Student: The target is the cytotoxic translational repressor of a toxin-antitoxin stability system from Taylorella asinigenitalis, possibly just one domain: MYTIYETDIFISKVDKLLSTEERLKLCSYLSLNPYIGDVIPASGGCRKFRWEINNTGKRAGLRVIYKINLMHGEIYLLYIYRKSEISNLKSKFIEGLVRRNNESQ

The starting binder is a nanobody, numbered sequentially along its chain: QVQLQESGGGLVQAGGSLRLSCAASGTTVSTNASGWYRQAPGKEREFVATINSGGSTYYADSVKGRFTISRDNAKNTVYLQMNSLKPEDTAVYYCAVLDFSRGARFYWGQGTQVTVSS

Computed backbone of the complex, before any changes:
Amino acid sequence: MYTIYETDIFISKVDKLLSTEERLKLCSYLSLNPYIGDVIPASGGCRKFRWEINNTGKRAGLRVIYKINLMHGEIYLLYIYRKSEISNLKSKFIEGLVRRNNESQ
Amino acid sequence: QVQLQESGGGLVQAGGSLRLSCAASGTTVSTNASGWYRQAPGKEREFVATINSGGSTYYADSVKGRFTISRDNAKNTVYLQMNSLKPEDTAVYYCAVLDFSRGARFYWGQGTQVTVSS
């Protein structure tokens, strides 16, 4: 089982996307399934997976970017976005998320 | 340091009741989200109930009408009242907290065994 940490950037995005209950469901799922996401090439080990919610009668197709610290049993939630808003994230952007998280640790 | 300590588990006959407690330290249950999850042998851990910071509650369909999540803010404790217990409720029950202080963090408790005999 893994401890989940939300980064400041993740929090700023997730507050607009998920209720507290939905956030708790996301965190509990990922804590129990740390390897569910696909590895993002050239990202320093970041992973991406789909998360779907039924928000106000419409399904929201979300994407979650995260990284696992296996040595400490930790997962860092780095970014969350709607698939409809962003088709692909650039490797340089994802590297920036990791760098910012490492510096704030 | 966040610590979650469950208690109140045990052996009970079908139709009986138990009340689980989750005493929290290093986090404040009144300002965060809390929940109960359970894991039966050979099965994945599943959602049971949550209570958010505003006091709204949510339940898995399998426990609605039988289980009640609540909290005592003065004791910093979350409860799960389990009534009309069935053998299929047998599991280890885990408390969980999503703590929103210092960049939200999610924690699990140690678990407490509930065994419902027929």
């Amino acid at each position: 089982m893994y401890t989940i940490y939300e980064t400041d950037i993740f929090i700023s995005k997730v507050d607009k996307l998920l209720s507290t209950e939905e956030r708790l469901k996301l965190c509990s799922y990922l804590s129990l399934n740390p390897y569910i996401g696909d590895v993002i090439p050239a990202s320093g080990g970041c992973r991406k997976f789909r998360w779907e919610i039924n928000n106000t009668g419409k399904r929201a197709g979300l994407r979650v970017i995260y990284k696992i610290n296996l040595m400490h049993g930790e997962i860092y939630l780095l970014y969350i976005y709607r698939k409809s808003e962003i088709s692909n994230l650039k490797s340089k952007f994802i590297e920036g998320l990791v760098r910012r998280n490492n510096e704030s640790q | 340091q966040v610590q979650l300590q469950e208690s109140g588990g045990g052996l009970v006959q079908a139709g009986g009741s138990l009340r689980l407690s989750c005493a929290a330290s290093g986090t404040t249950v009144s300002t965060n989200a809390s929940g109960w999850y359970r894991q039966a042998p050979g099965k994945e851990r599943e959602f049971v109930a949550t209570i958010n910071s505003g006091g709204s509650t949510y339940y898995a369909d399998s426990v609605k009408g039988r289980f009640t999540i609540s909290r005592d803010n003065a004791k910093n404790t979350v409860y799960l009242q389990m009534n009309s217990l069935k053998p299929e409720d047998t599991a280890v029950y885990y408390c969980a907290v999503l703590d929103f202080s210092r960049g939200a963090r999610f924690y699990w408790g140690q678990g407490t065994q509930v065994t419902v005999s027929s």

Where do they meet?

Tutor: On a target surface made of helical residues between T20 and L32 and a strand from T3 to E6. The binder's CDR3 runs along that strand, with backbone hydrogen bonds from A104 to target E6 and from F106 to target I4. CDR2 meets target T20 and E21, while framework residues lie around target S28 and L32. All structures and binding changes here are model predictions, not observations.

Student: How should G103->A rank against the starting design?

Tutor: Below it in predicted binding. This CDR3 glycine only grazes target E6 and I11, yet with alanine the complex cannot be placed reliably. The loop may need a backbone shape that glycine adopts more easily.

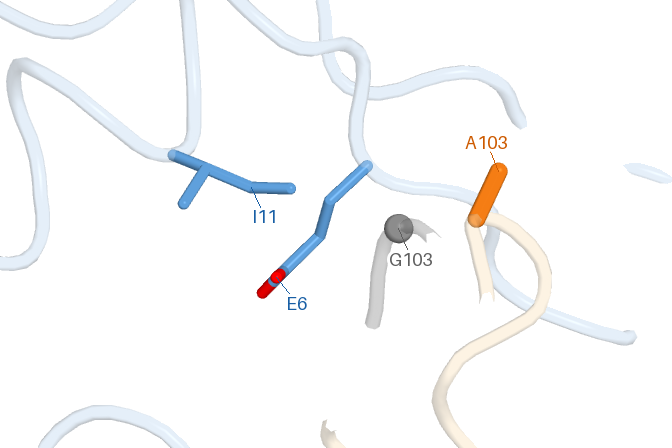
G103->A near target E6 and I11, with the old side chain gray, the new one orange and target residues blue. Each close-up shows one of several predicted models, with close polar atoms joined by dashes; the discussion ignores those that don't recur across predictions.

Student: Is Y58->F, in CDR2, worse at binding?

Tutor: No, they're predicted to be comparable. Either ring rests against target E21, so the hydroxyl seems dispensable here. We keep tyrosine.

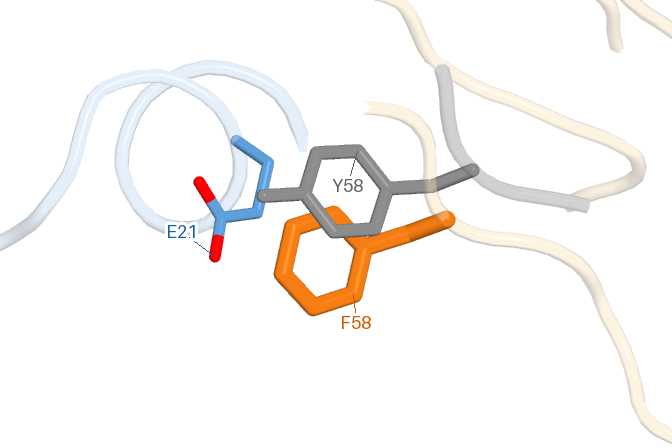
Y58->F beside target E21.

Student: Does A33->V, in CDR1, gain or lose affinity?

Tutor: It gains predicted affinity. Alanine hardly reaches target T20 and L24, whereas valine sits against both. Its extra methyl groups probably fill a hydrophobic gap, outweighing the loss of binder R45's contact with target M1 and binder Y58's with target E21. This becomes the working design, our best so far.

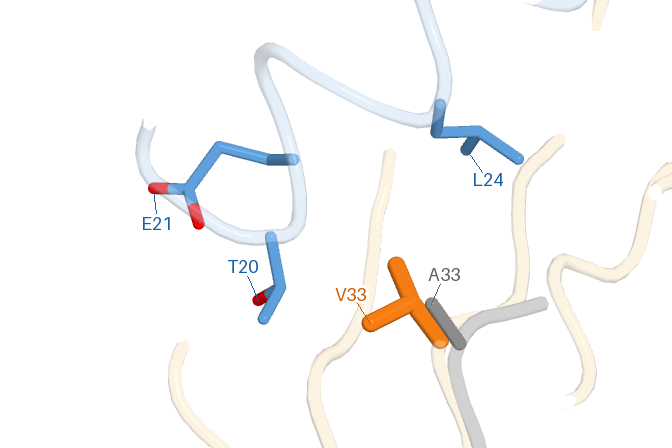
A33->V with target T20, E21 and L24.

Student: What's the effect of A104->P?

Tutor: Negative, in the model. Proline retains the backbone hydrogen bond to target E6 and still contacts E6 and I11, so the contacts don't explain the loss. Its ring may constrain CDR3 awkwardly. Alanine stays.

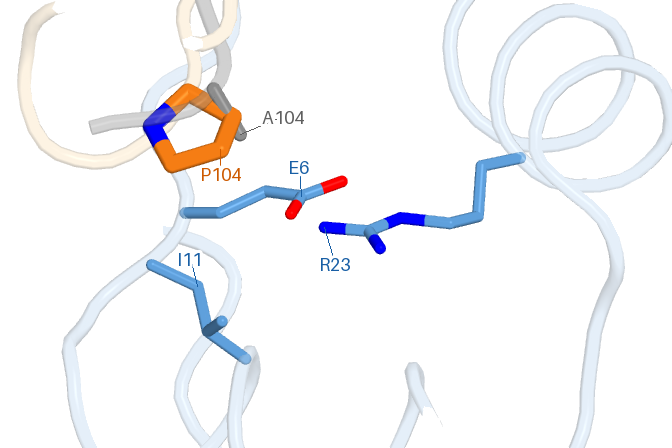
A104->P with target E6, I11 and R23.

Student: Suppose R105->K were present. Would this be a poorer binder?

Tutor: No, it's predicted to be about as good. Both long, positive side chains lie against Y5 on the target strand, and appear interchangeable. Arginine stays.

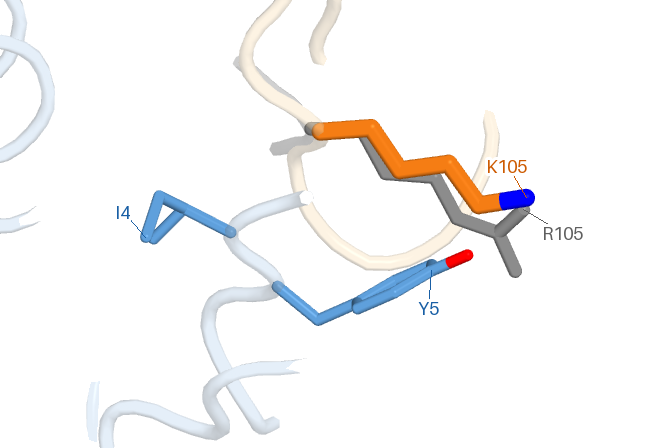
R105->K beside target I4 and Y5.

Student: What would you expect F106->M to do to binding?

Tutor: Probably weaken it. The phenylalanine nestles between strand and helix, touching target I4, L24, C27, S28 and S31. Methionine loses S31 and the backbone bond to I4. Though hydrophobic, a flexible chain presumably fills this space less well than a flat ring, so we drop it.

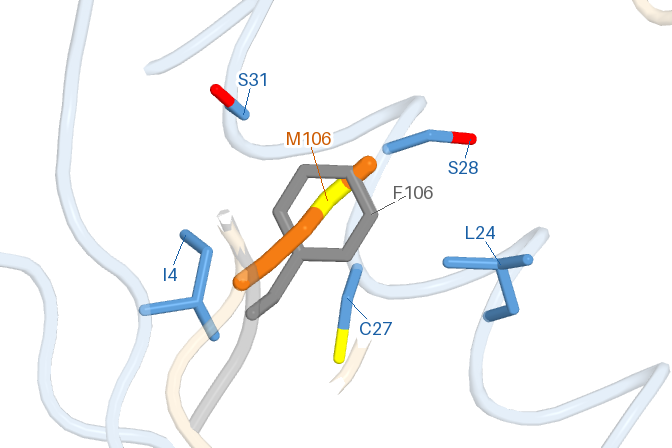
F106->M among target I4, L24, C27, S28 and S31.

Student: Where does a candidate combining S53->E, F100->L and A104->H rank?

Tutor: Above the working design, by prediction, and it takes over. In CDR2, serine had no steady contact, while glutamate touches and hydrogen-bonds to target T20. Leucine keeps phenylalanine's contact with T20 but gives up target R23. Histidine preserves alanine's contacts and adds hydrogen bonds to target E6 and R23. Binder Y58 also regains target E21. The new polar contacts may help, but this candidate cannot apportion credit.

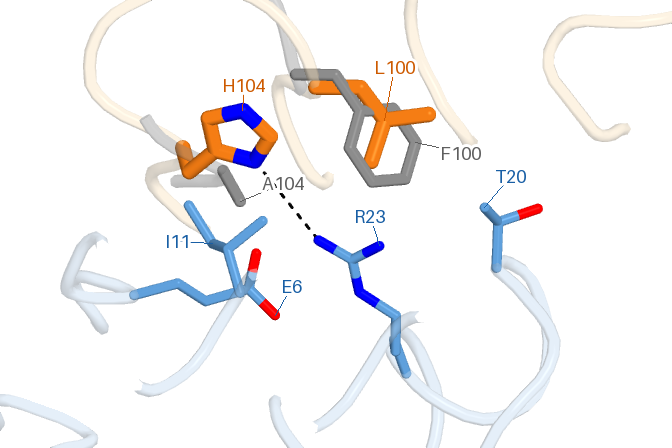
A104->H and F100->L with target E6, I11, T20 and R23.

Student: Is F106->T worse at binding than that?

Tutor: Yes, far worse in the prediction, and it's discarded. No dependable bound structure emerges. Small, polar threonine probably cannot cover the surface that the ring spans between target I4 and the helix.

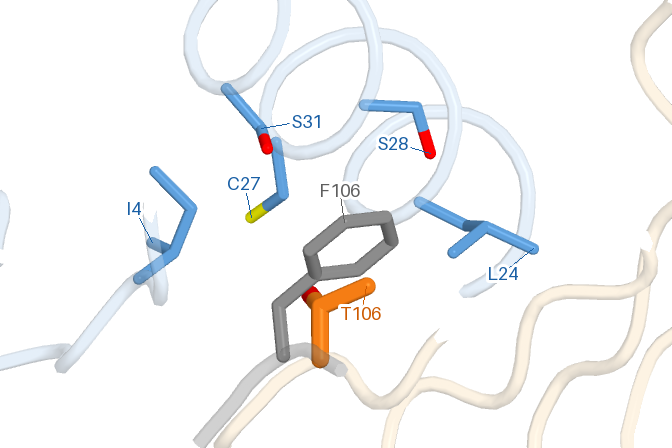
F106->T with target I4, L24, C27, S28 and S31.

Student: Do E53->N, H104->L and R105->M together gain or lose affinity?

Tutor: They lose a great deal of predicted affinity. Asparagine gives up the hydrogen bond to target T20 and scarcely reaches it. Leucine keeps the backbone bond to target E6, but cannot make histidine's side-chain bonds to E6 and R23. Methionine still meets target Y5, without arginine's charge. Lost polar interactions are a plausible cause, though no edit can be singled out. None is kept.

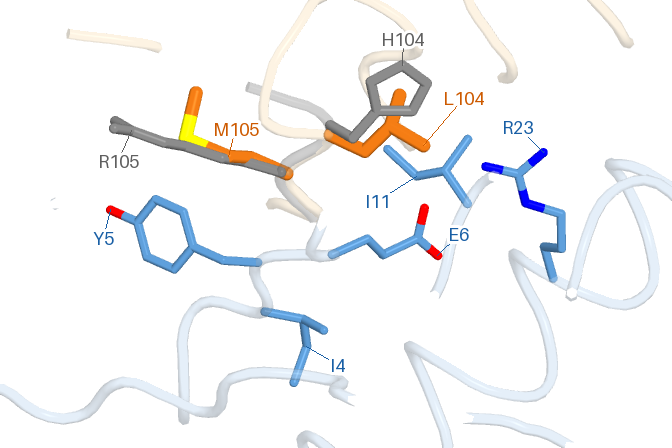
H104->L and R105->M with target I4, Y5, E6, I11 and R23.

Student: And the effect of F106->L?

Tutor: Strongly negative, as computed. Leucine holds target I4, including the backbone bond, and C27, but loses L24, S28 and S31. Binder H104 also loses its backbone bond to target E6. Hydrophobicity alone seems insufficient without the ring's reach, so phenylalanine stays.

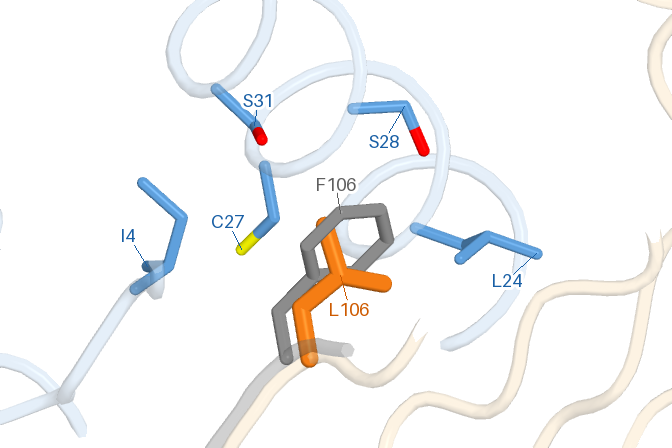
F106->L among target I4, L24, C27, S28 and S31.

Student: Would Y107->I make a poorer binder?

Tutor: No, a better one is predicted, and we carry it forward. In the working design, tyrosine only brushes target T3. Isoleucine settles against it, and binder W108 gains packing against target S31. A beta-branched side chain favors an extended backbone, which may suit this stretch beside the target strand.

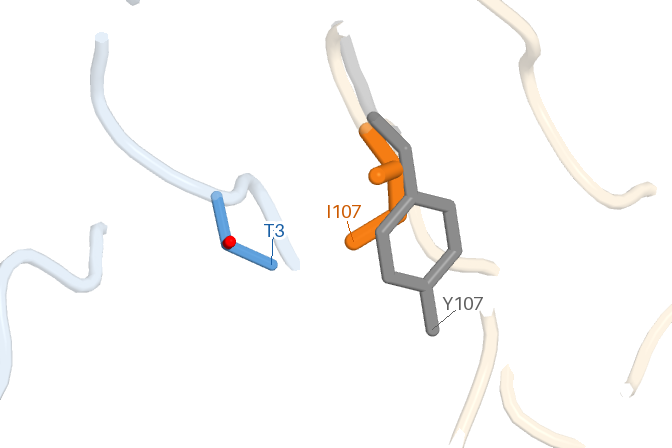
Y107->I beside target T3.

Student: What would you expect from G35->F, V97->Y and L100->I together?

Tutor: Probably much weaker binding, so all are set aside. G35 in CDR1 and V97 in CDR3 lie just within reach of target L24, and L100 contacts target T20. After the edits, the model finds no convincing placement. Two new aromatic rings might crowd the interface or the nanobody's own fold, but their effects can't be separated from the isoleucine's.

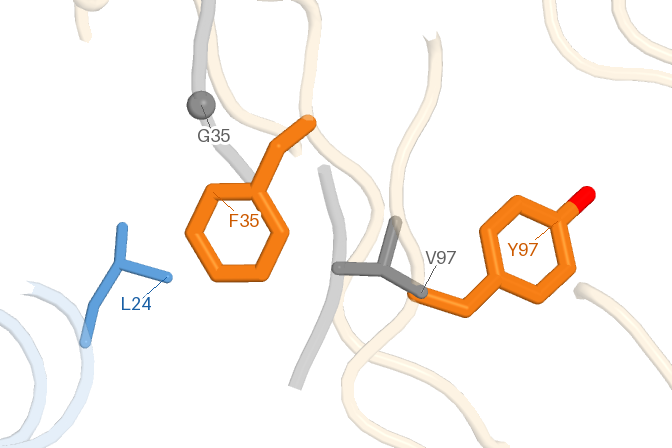
G35->F and V97->Y near target L24.

Student: How does V97->K rank on its own?

Tutor: Below the working design in predicted binding. Lysine, like valine, only skims target L24, while binder Y58 loses a hydrogen bond it had been making to target E21. A charge may be unwelcome in this hydrophobic setting, though the contacts say little. Valine stays.

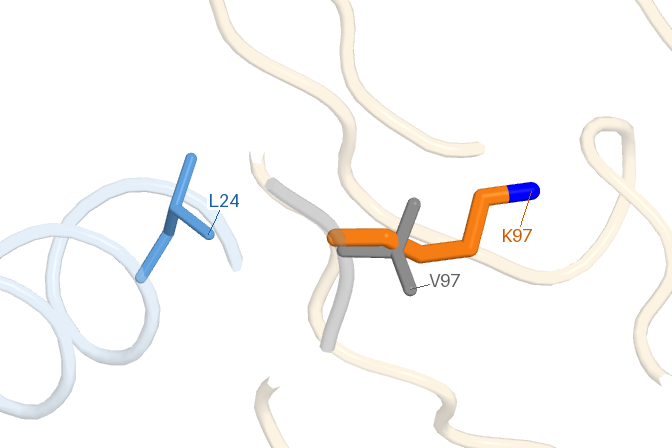
V97->K near target L24.

Student: Is the reversion H104->A worse at binding?

Tutor: Yes, it's predicted to be worse. Alanine keeps the backbone bond and the contacts with target E6 and I11, but histidine's side-chain bond to E6 goes, as does binder L98's contact with E6. This isolates histidine's advantage, plausibly a polar ring suited to the target's carboxylate, and we retain it.

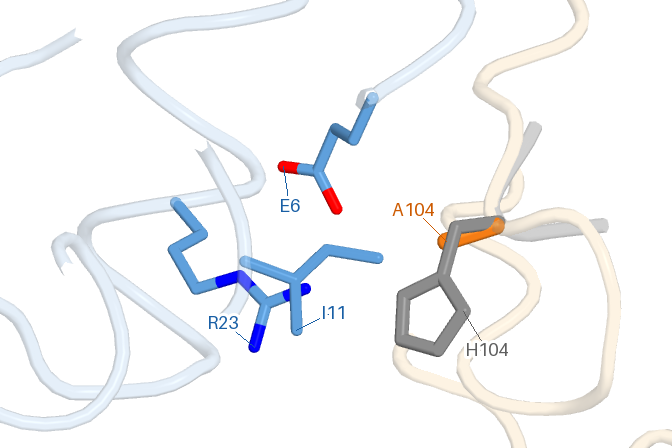
H104->A with target E6, I11 and R23.

Student: Does F106->E gain or lose affinity?

Tutor: It loses heavily in the prediction and is rejected. No trustworthy complex forms in the model. Burying a carboxylate among target I4, L24 and C27 would probably be costly, on top of losing the ring.

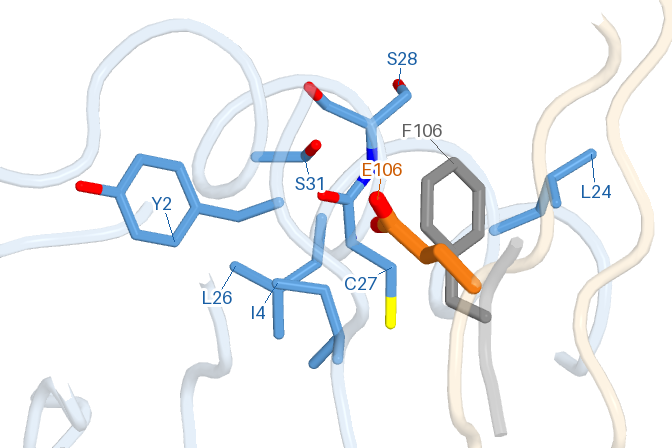
F106->E laid onto the earlier design's pose, with target I4, L24, C27, S28 and S31.

Student: What's the effect of D99->E, in CDR3?

Tutor: Positive, by prediction, giving a new working design. Aspartate has no steady target contact, glutamate only just approaches target E6, and binder I107 loses its close contact with target T3. These contacts don't account for the gain; an effect on loop shape is one possibility.

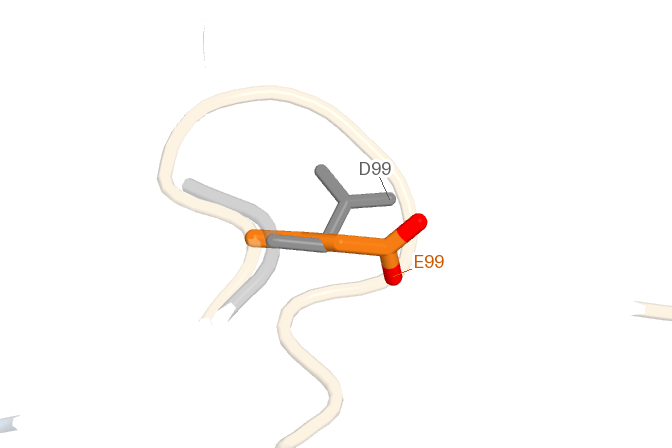
D99->E, with no target residue close enough to draw.

Student: Suppose we then had E99->G. A poorer binder?

Tutor: Yes, poorer in the model. Glycine is similarly marginal to target E6. Around target E21, binder N52 gains a hydrogen bond while binder T50 loses contact. Again the contacts give no clear reason, though glycine might loosen the loop. Glutamate stays.

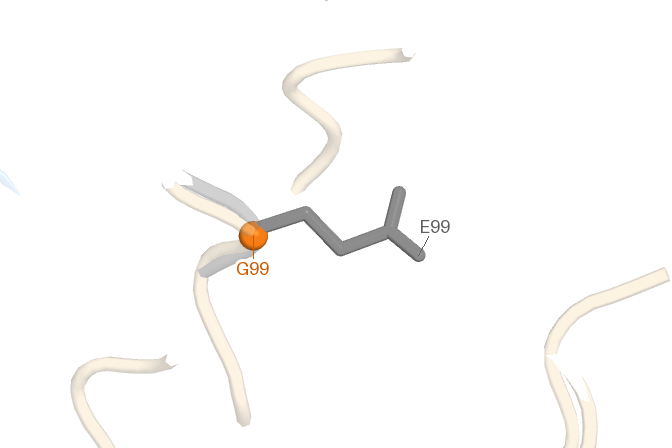
E99->G, with no target residue close enough to draw.

Student: What would L100->K, R105->G and I107->N do together?

Tutor: Probably weaken binding greatly. Lysine keeps target T20 and adds R23, a like charge. Glycine gives up the close contact with target Y5, and asparagine, like isoleucine here, hardly meets target T3. Binder R102 gains a salt bridge to target D8, but binder H104 loses its backbone bond to target E6, and binder L98 and T50 lose target E6 and E21 respectively. The pairing with the strand seems to loosen, with no single edit clearly responsible. We keep none.

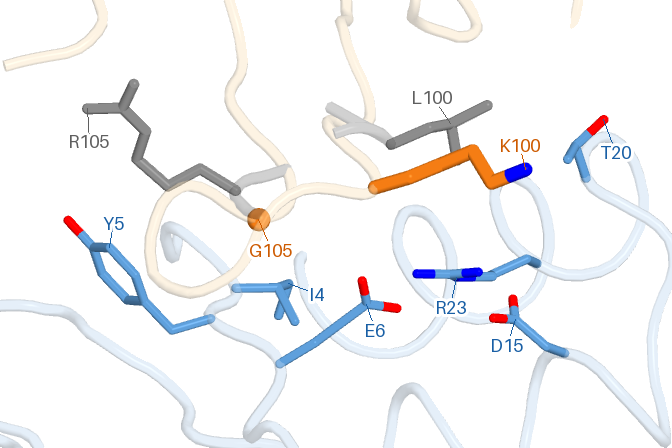
L100->K and R105->G with target Y5, E6, T20 and R23.

Student: How should E53->D rank?

Tutor: Level with the working design in predicted binding, so glutamate stays. The shorter aspartate loses the hydrogen bond to target T20 and most of that contact, suggesting that the bond itself contributes little.

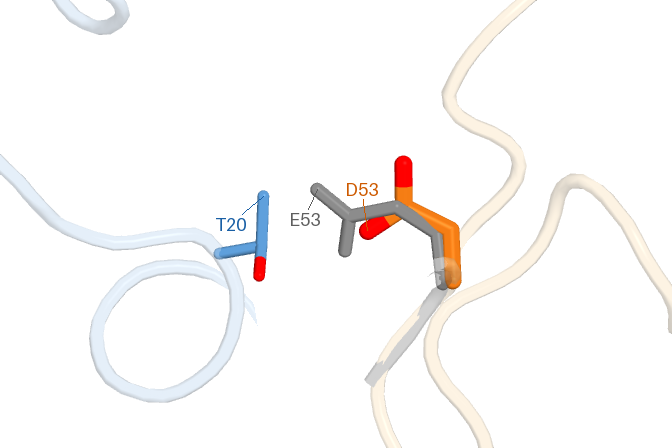
E53->D beside target T20.

Student: Which design comes out best overall?

Tutor: The one carrying A33->V, S53->E, D99->E, F100->L, A104->H and Y107->I. It is predicted to bind far better than the start, with a confidently modelled interface.

Its sequence is: QVQLQESGGGLVQAGGSLRLSCAASGTTVSTNVSGWYRQAPGKEREFVATINEGGSTYYADSVKGRFTISRDNAKNTVYLQMNSLKPEDTAVYYCAVLELSRGHRFIWGQGTQVTVSS

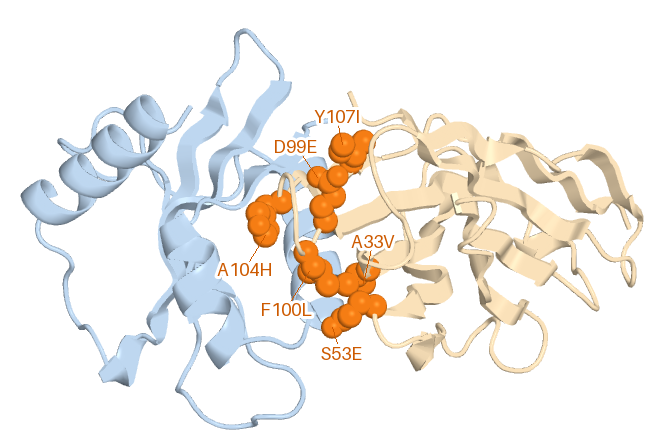
The whole final complex, with the target pale blue, the binder pale orange and side chains that differ from the start as orange spheres.

Student: So what does this target want from a binder?

Tutor: The predictions favor a CDR3 paired with the target strand through backbone bonds at binder positions 104 and 106. F106 is central, its aromatic ring bridging target I4 and the helix; every replacement tried does worse. Histidine is preferred at 104, although its side-chain bonds vary between models and are absent from the final one. Binder L98 and framework Y37, R45 and W108 add further contacts, though none was varied.

The predictions also favor compact hydrophobic side chains, with valine at binder 33 against target T20 and L24, and isoleucine at 107 near target T3. Glutamate is preferred at 99, for unclear reasons. There is latitude for either acid at 53, tyrosine or phenylalanine at 58, and arginine or lysine at 105. They argue against alanine at 103, proline at 104, lysine at 97 and glycine at 99, and, less certainly, against bulky rings at 35 and 97 together.